Side-chain preferences of a minibinder against the antidote protein HigA

The target is a bacterial addiction module antidote protein of the HigA family, with the sequence: MQMYNPPHPGEILRELCLEPLNISVTKAAKALGVSRKTLSAILNGRAGISPEMALRLSLAFDTSPESWLNQQTQYDLWKTSQKSKKLKVERLFVANSA

The starting design is an 86-residue minibinder: SNLSPEEYARVKKILVDIIVAIDEGAISLDGSIVHVGAVSKDPVFKKRFKDHAERVQRLLKKHPELSPEERKMVIEQAVDIFIALN

In silico complex, binder last:
């Protein structure tokens, strides 16, 4: 089932990981091995979590990379559906009546 | 942190059920401390969990259109994070 208006994974990262640990964006970026600009873009919802970033997060927080990618996928599906309401797609099969 | 798969599943179910109950309005944040006792008697653990549940509550309030099932999926990820960090 597609979620409606799900949180961006950056929102989860900021509020449920960084804030509880009282870790600055600068310190977190250094620990993750990325620039502060890269991390800030994710935290503010301007960029998504790539598979590489999901692995970095899993190593840093001992979480599964799949949980980050699933949340990203749910957000992307919702965001795309809002922008692509005009998709012109025809069904490729005919459902049989019971 | 060094939970067996069986212990992890038990702890996760208890903590998810507590946050779901908070989200549904069945118990308060303060009331959750009693239920956390099924996982840990440590006051520091209980305080950290209550703080985490409050963060989840605030996060979910920003996404009011999620169905109960979708809200539970977010809560499950949030509990996995809590267990990993504590």
């Amino acid at each position: 089932m597609q979620m409606y208006n799900p949180p961006h994974p950056g929102e989860i990262l900021r509020e449920l990981c960084l804030e509880p640990l009282n870790i600055s964006v600068t310190k977190a970026a250094k620990a993750l091995g990325v620039s502060r600009k890269t991390l800030s873009a994710i935290l503010n919802g301007r960029a998504g979590i790539s598979p590489e970033m999901a692995l970095r997060l899993s190593l840093a927080f001992d979480t599964s990379p799949e949980s980050w990618l699933n949340q990203q996928t749910q957000y992307d599906l919702w965001k795309t559906s809002q922008k692509s309401k005009k998709l012109k797609v025809e069904r490729l099969f005919v459902a049989n009546s019971a | 942190s060094n939970l067996s798969p069986e212990e992890y599943a038990r702890v996760k179910k208890i903590l998810v059920d507590i946050i779901v109950a908070i989200d549904e309005g069945a118990i308060s944040l303060d009331g959750s401390i009693v239920h956390v006792g099924a996982v840990s008697k440590d006051p520091v653990f209980k305080k950290r969990f209550k703080d985490h549940a409050e963060r989840v509550q605030r996060l979910l309030k920003k996404h009011p259109e999620l169905s109960p099932e979708e809200r539970k999926m977010v809560i499950e990820q949030a509990v996995d994070i809590f267990i990993a960090l504590n």

All structures and effects on binding described here are predicted by computation, and none is measured.

The first step makes the mutation A84R in helix 4 of the binder, where the alanine rests against T63 in a target loop. Predicted affinity is lower, and the starting design remains the incumbent. The arginine lies against target D62 instead of T63 but forms no salt bridge with it, which suggests that a long side chain gives up a close fit without a compensating charge pair.

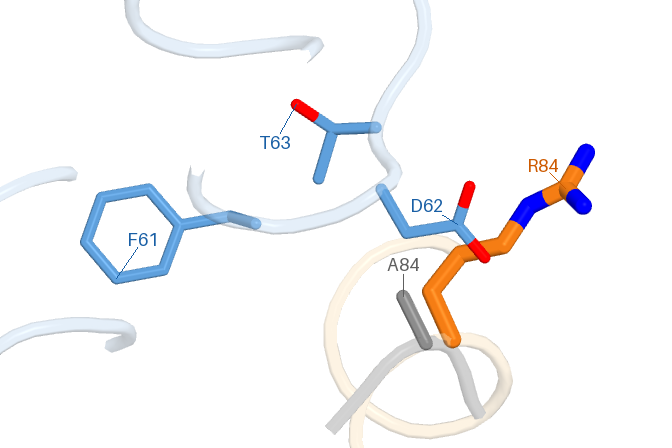
A84R beside target F61, D62 and T63, with the old side chain in gray, the new one in orange and target residues in blue. Each close-up shows one of several predicted models, with close polar atoms joined by dashes; only those that persist from model to model count as bonds in the text.

The second step, A84F, replaces the same alanine next to target T63 with an aromatic ring. This variant is predicted to bind worse and is set aside. The phenylalanine also trades T63 for target D62. Since a charged and a nonpolar replacement behave alike, size is the likelier problem.

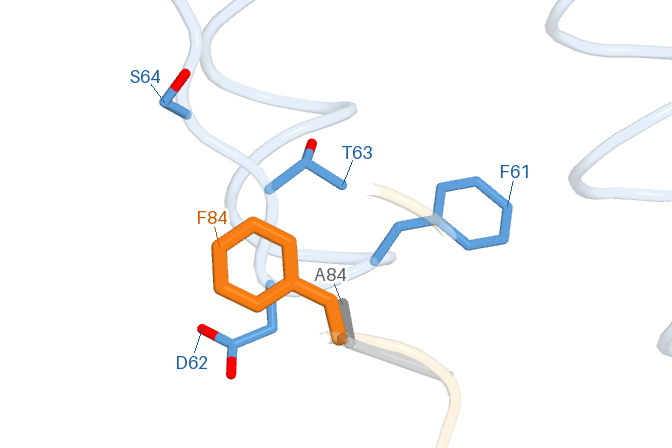
A84F with target F61, D62, T63 and S64.

The third step combines L59I and K62R in helix 3 with M73E in helix 4. Binder L59 touches target P7, E11 and I12, K62 forms salt bridges with target E11 and E15, and M73 lies against target M3. The combination is predicted to be advantageous, and all three mutations pass into the new incumbent. I59 keeps target P7 and I12 while exchanging E11 for E15 and L16, and R62 and E73 retain their predecessors' partners. Binder R55 and L66 gain contact with target L16 and M3, respectively, although binder Q77 loses some packing. Isoleucine, which branches nearer the backbone, may suit this largely nonpolar patch better, but no mutation can be credited alone.

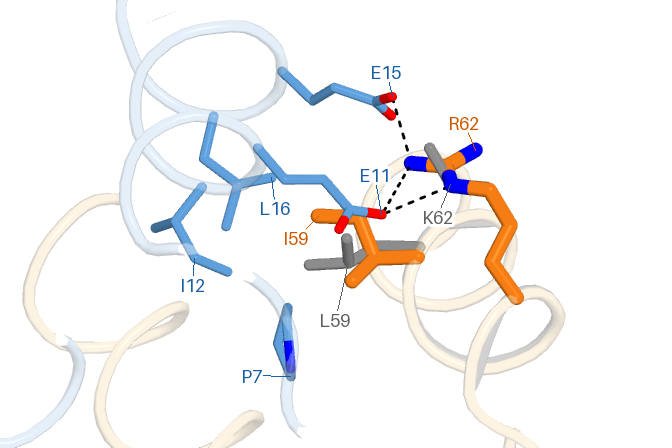
L59I and K62R with target P7, E11, I12, E15 and L16.

Next come H52R, R62N and I81Q. In the incumbent, H52 on helix 3 touches target L16, R62 pairs with target E11 and E15, and I81 on helix 4 sits against target L16, C17 and W68. Predicted affinity is much lower, so none is kept. R52 stays on target L16 and hydrogen bonds to its backbone, but N62 offers only a hydrogen bond to target E11, and Q81 turns to target T63. Losing both the salt bridges and the hydrophobic packing probably explains the drop, though their shares cannot be separated.

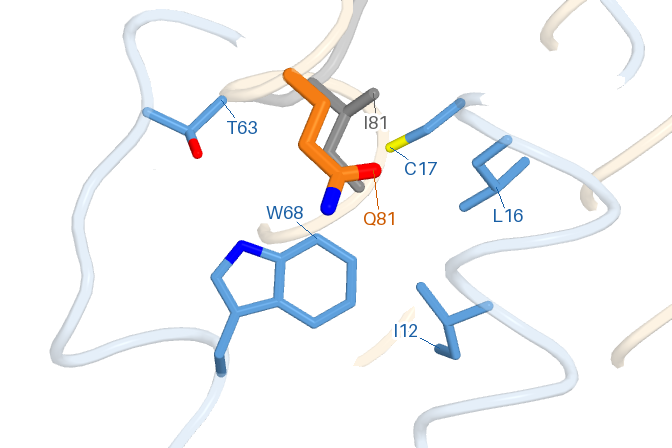
I81Q with target I12, L16, C17, T63 and W68.

The fifth step joins S1N, R62N and A84Y. The binder's N-terminal S1 has no stable partner, R62 bridges target E11 and E15, and A84 now rests on target D62. The result is predicted to bind far worse than the incumbent. N1 remains unengaged, N62 again has a hydrogen bond in place of the salt bridges, and Y84 covers target D62 and T63. Binder R58 pairs with target E15, apparently without making up the deficit. The lost charge at 62 and the bulk at 84 are both plausible causes.

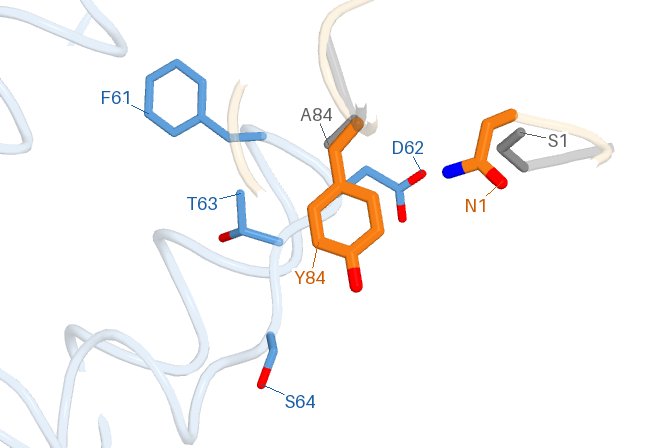
A84Y and S1N with target F61, D62, T63 and S64.

S1T alone then alters the terminal serine, which makes no lasting contact with the target. The mutation is predicted to be tolerated, without gain, and the incumbent stands. The threonine only grazes target D62, so this position probably contributes little to the interface.

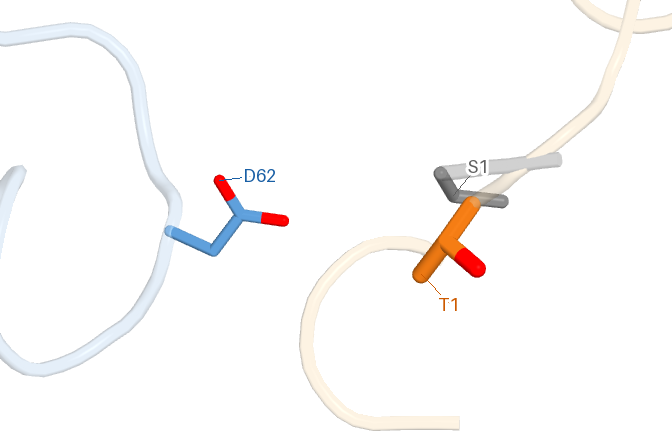
S1T with target D62.

In the seventh step, L66I changes a leucine that lies in the loop between helices 3 and 4 and touches target M3. Predicted affinity is essentially unchanged, and the leucine stays. The isoleucine meets target Y4 instead, while binder R55 gains a salt bridge with target E19. One contact on the target's N-terminal segment seems to substitute for another.

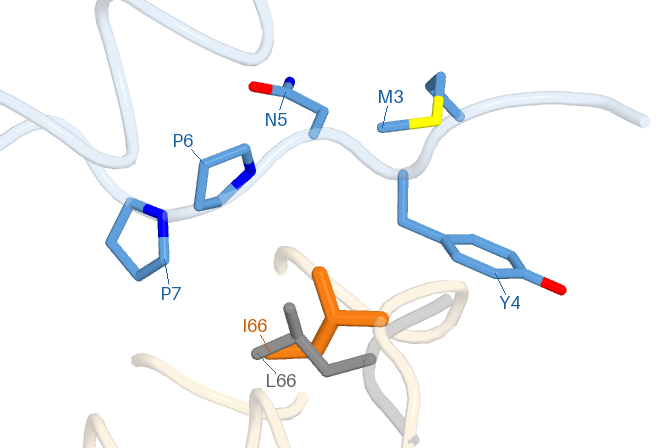
L66I with the target segment from M3 to P7.

I59R places a charged side chain where helix 3 meets target P7, I12, E15 and L16. It is predicted to be severely damaging and is rejected. The binder can no longer be placed reliably on the target, so there are no new contacts to describe. Arginine is presumably too long and polar for this site, despite the glutamates nearby.

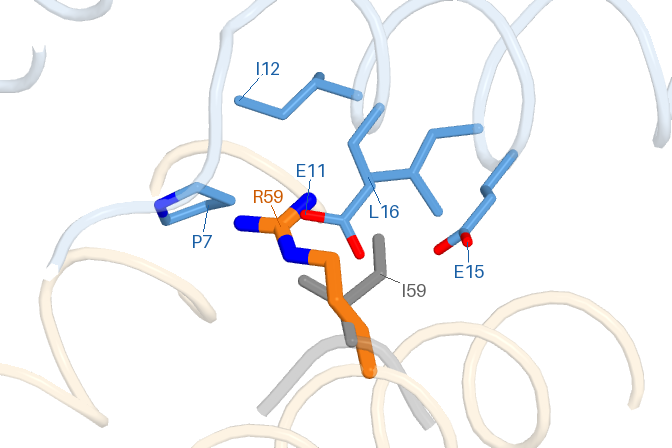
I59R with target P7, E11, I12, E15 and L16.

The ninth step is H63N, in the loop after helix 3. The histidine lies against target P7 and E11 and hydrogen bonds to both E11 and the backbone of target N5. Predicted affinity is far lower, and the histidine is retained. Asparagine keeps only the P7 contact, and binder E65 also loses its hydrogen bond to target N5. The imidazole ring appears to span two polar partners in a way the shorter amide cannot.

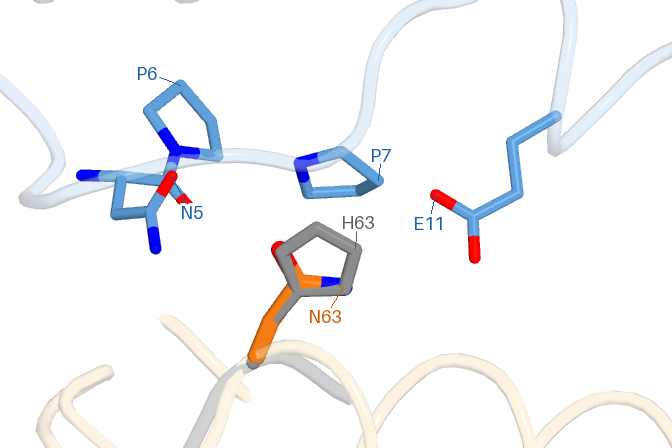
H63N with target N5, P6, P7 and E11.

R58K, L66I and E73D follow together. Binder R58 on helix 3 only brushes target E19, while L66 and E73 both touch target M3. The set is predicted to be tolerated but brings no advantage and is not adopted. K58 and D73 have no persistent partners, and I66 moves to target Y4 and P6. Added packing by binder H63 and Q77 may offset the contacts lost at target M3 and N5.

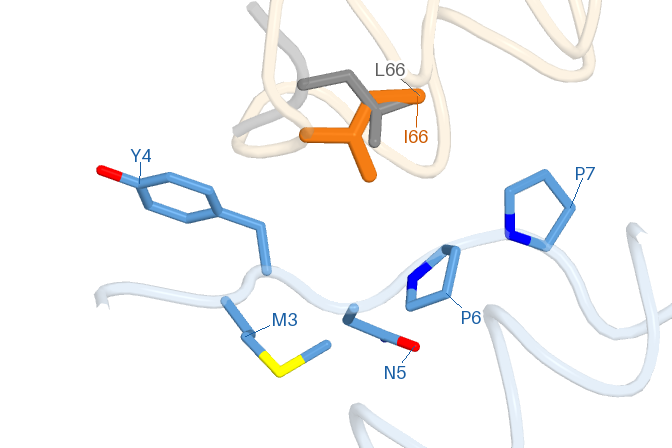
L66I with target M3, Y4, N5, P6 and P7.

The eleventh step introduces H52V, E65N and E70V. Binder H52 touches target L16, the loop residue E65 lies on target Y4 and hydrogen bonds to N5, and E70 on helix 4 meets target M3. This variant is predicted to bind about as well as the incumbent, which remains in place. V52 disengages, N65 keeps only target Y4, and V70 skims target Q74. Either the lost contacts matter little, or new ones from binder R55 to target E15 and E19 compensate.

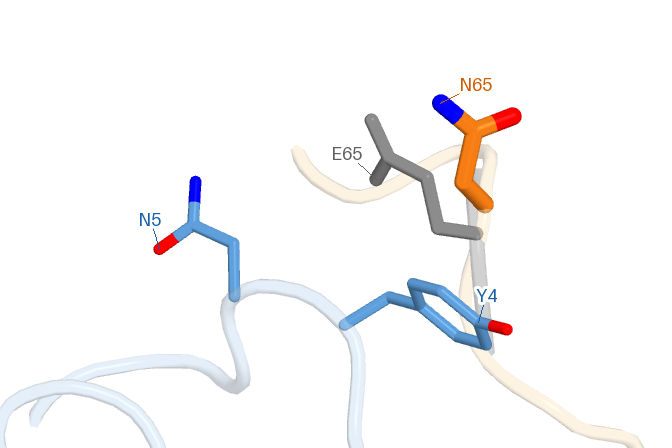
E65N with target Y4 and N5.

E70W, Q77S and I81W all fall on helix 4. E70 touches target M3, Q77 lies loosely by target I12, S67, W68 and Q71, and I81 fits against target L16, C17 and W68. Together they are predicted to be highly damaging and are discarded. No dependable model of the complex emerges. Tryptophan may overfill the site at 81, which would agree with the poor result of the earlier set containing I81Q, but neither step isolates that position.

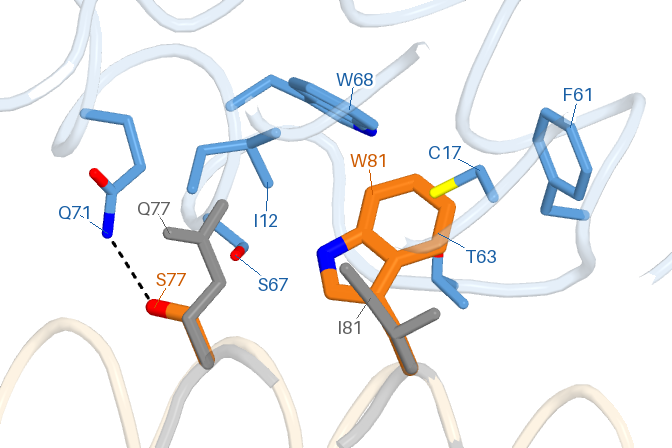
I81W and Q77S with target I12, C17, F61, T63, S67, W68 and Q71.

The thirteenth step brings in small hydroxyl side chains through L66S, E70S and Q77T. Binder L66 and E70 touch target M3, and Q77 has only glancing contacts around target S67. Predicted affinity hardly moves, leaving the incumbent as it is. S66 meets target N5, S70 meets target P6, and T77 remains loosely engaged, while binder R55 pairs with target E19. The target's N-terminal segment seems able to accept several arrangements of smaller residues.

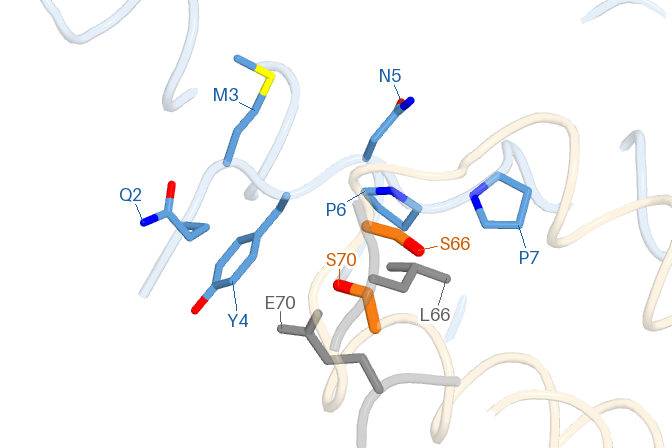
L66S and E70S with the target segment from Q2 to P7.

L66F enlarges the loop leucine that rests on target M3. The mutant is predicted to bind much worse and is not carried forward. The ring reaches target M3, N5, P6 and P7, but binder I59 loses its hold on target P7 and I12. Phenylalanine probably wedges helix 3 away from a more valuable site, so broader local contact can come at a net cost.

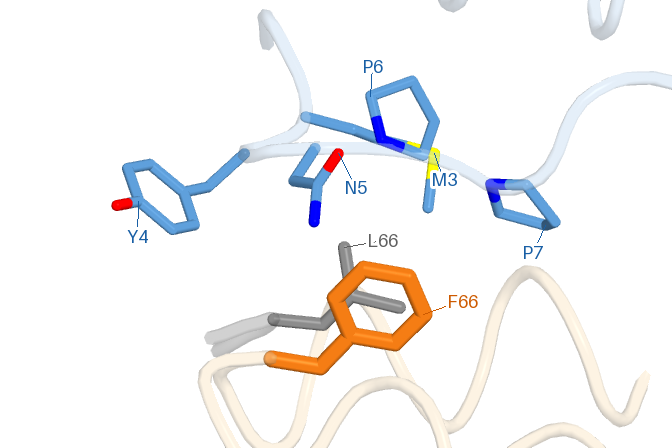
L66F with target M3, Y4, N5, P6 and P7.

With I59Y, an aromatic residue replaces the isoleucine seated against target P7, I12, E15 and L16. Predicted affinity is sharply lower, and the isoleucine is kept. As with arginine, the bound arrangement is too uncertain to interpret. The variants at this position together suggest a space suited to a medium-sized aliphatic side chain.

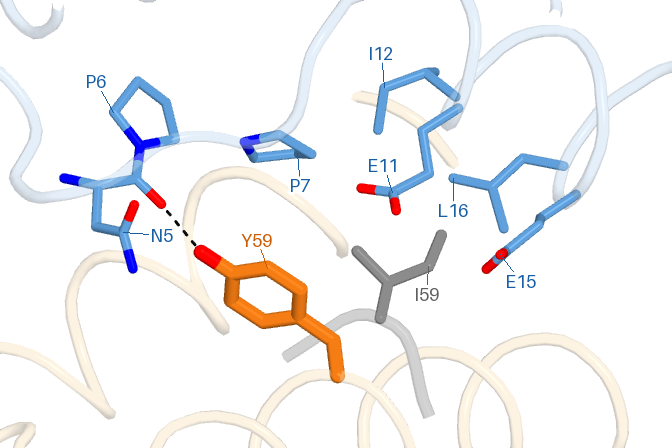
I59Y with target N5, P6, P7, E11, I12, E15 and L16.

The sixteenth step, E70D, shortens the acidic helix 4 residue that touches target M3. This design is predicted to bind better and becomes the incumbent. D70 still touches M3, while binder R55 leaves target L16 and forms a salt bridge with target E19. That bridge also appears in variants with no predicted gain, so the contacts do not clearly explain the improvement.

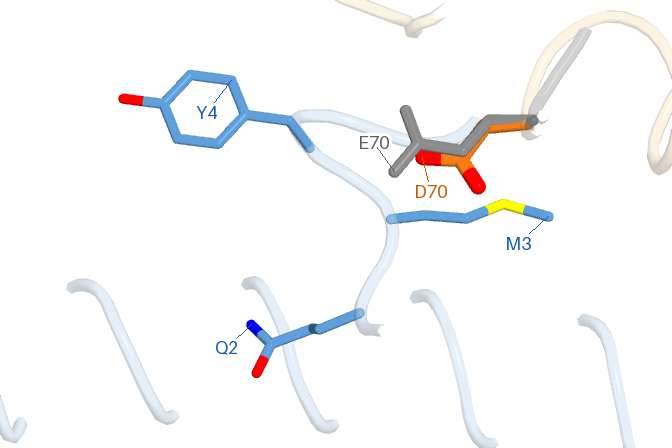
E70D with target Q2, M3 and Y4.

The best design overall carries L59I, K62R, E70D and M73E, has a confidently modelled interface, and is predicted to bind far better than the start. Its sequence is: SNLSPEEYARVKKILVDIIVAIDEGAISLDGSIVHVGAVSKDPVFKKRFKDHAERVQRILKRHPELSPEDRKEVIEQAVDIFIALN

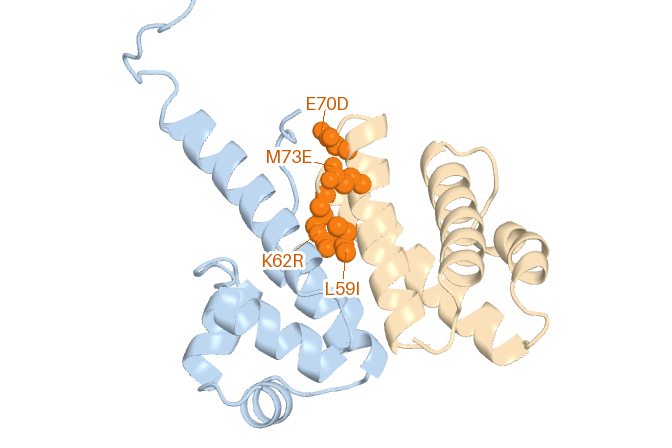
The final complex, with the target in pale blue, the binder in pale orange and the side chains that differ from the start as orange spheres.

The predictions favor a binder that covers the target's nonpolar surface with aliphatic side chains of moderate size. Isoleucine at 59 fits against target P7, I12 and L16, and isoleucine at 81, tested only in combinations, meets target L16, C17 and W68. Binder V56, V74 and L85 extend this surface, though none is varied. Alongside it, the favored designs keep a long, positively charged residue at 62 to pair with target E11 and E15, and a histidine at 63 to link target E11 with the backbone of N5.

Around the target's N-terminal segment the predictions are more permissive: binder positions 65, 66, 70 and 73 accept several replacements, with aspartate preferred over glutamate at 70. They argue against arginine or tyrosine at 59, phenylalanine at 66, asparagine at 63 and bulky replacements for alanine at 84. With less certainty, they also discourage removing the charge at 62 or placing a polar or oversized side chain at 81.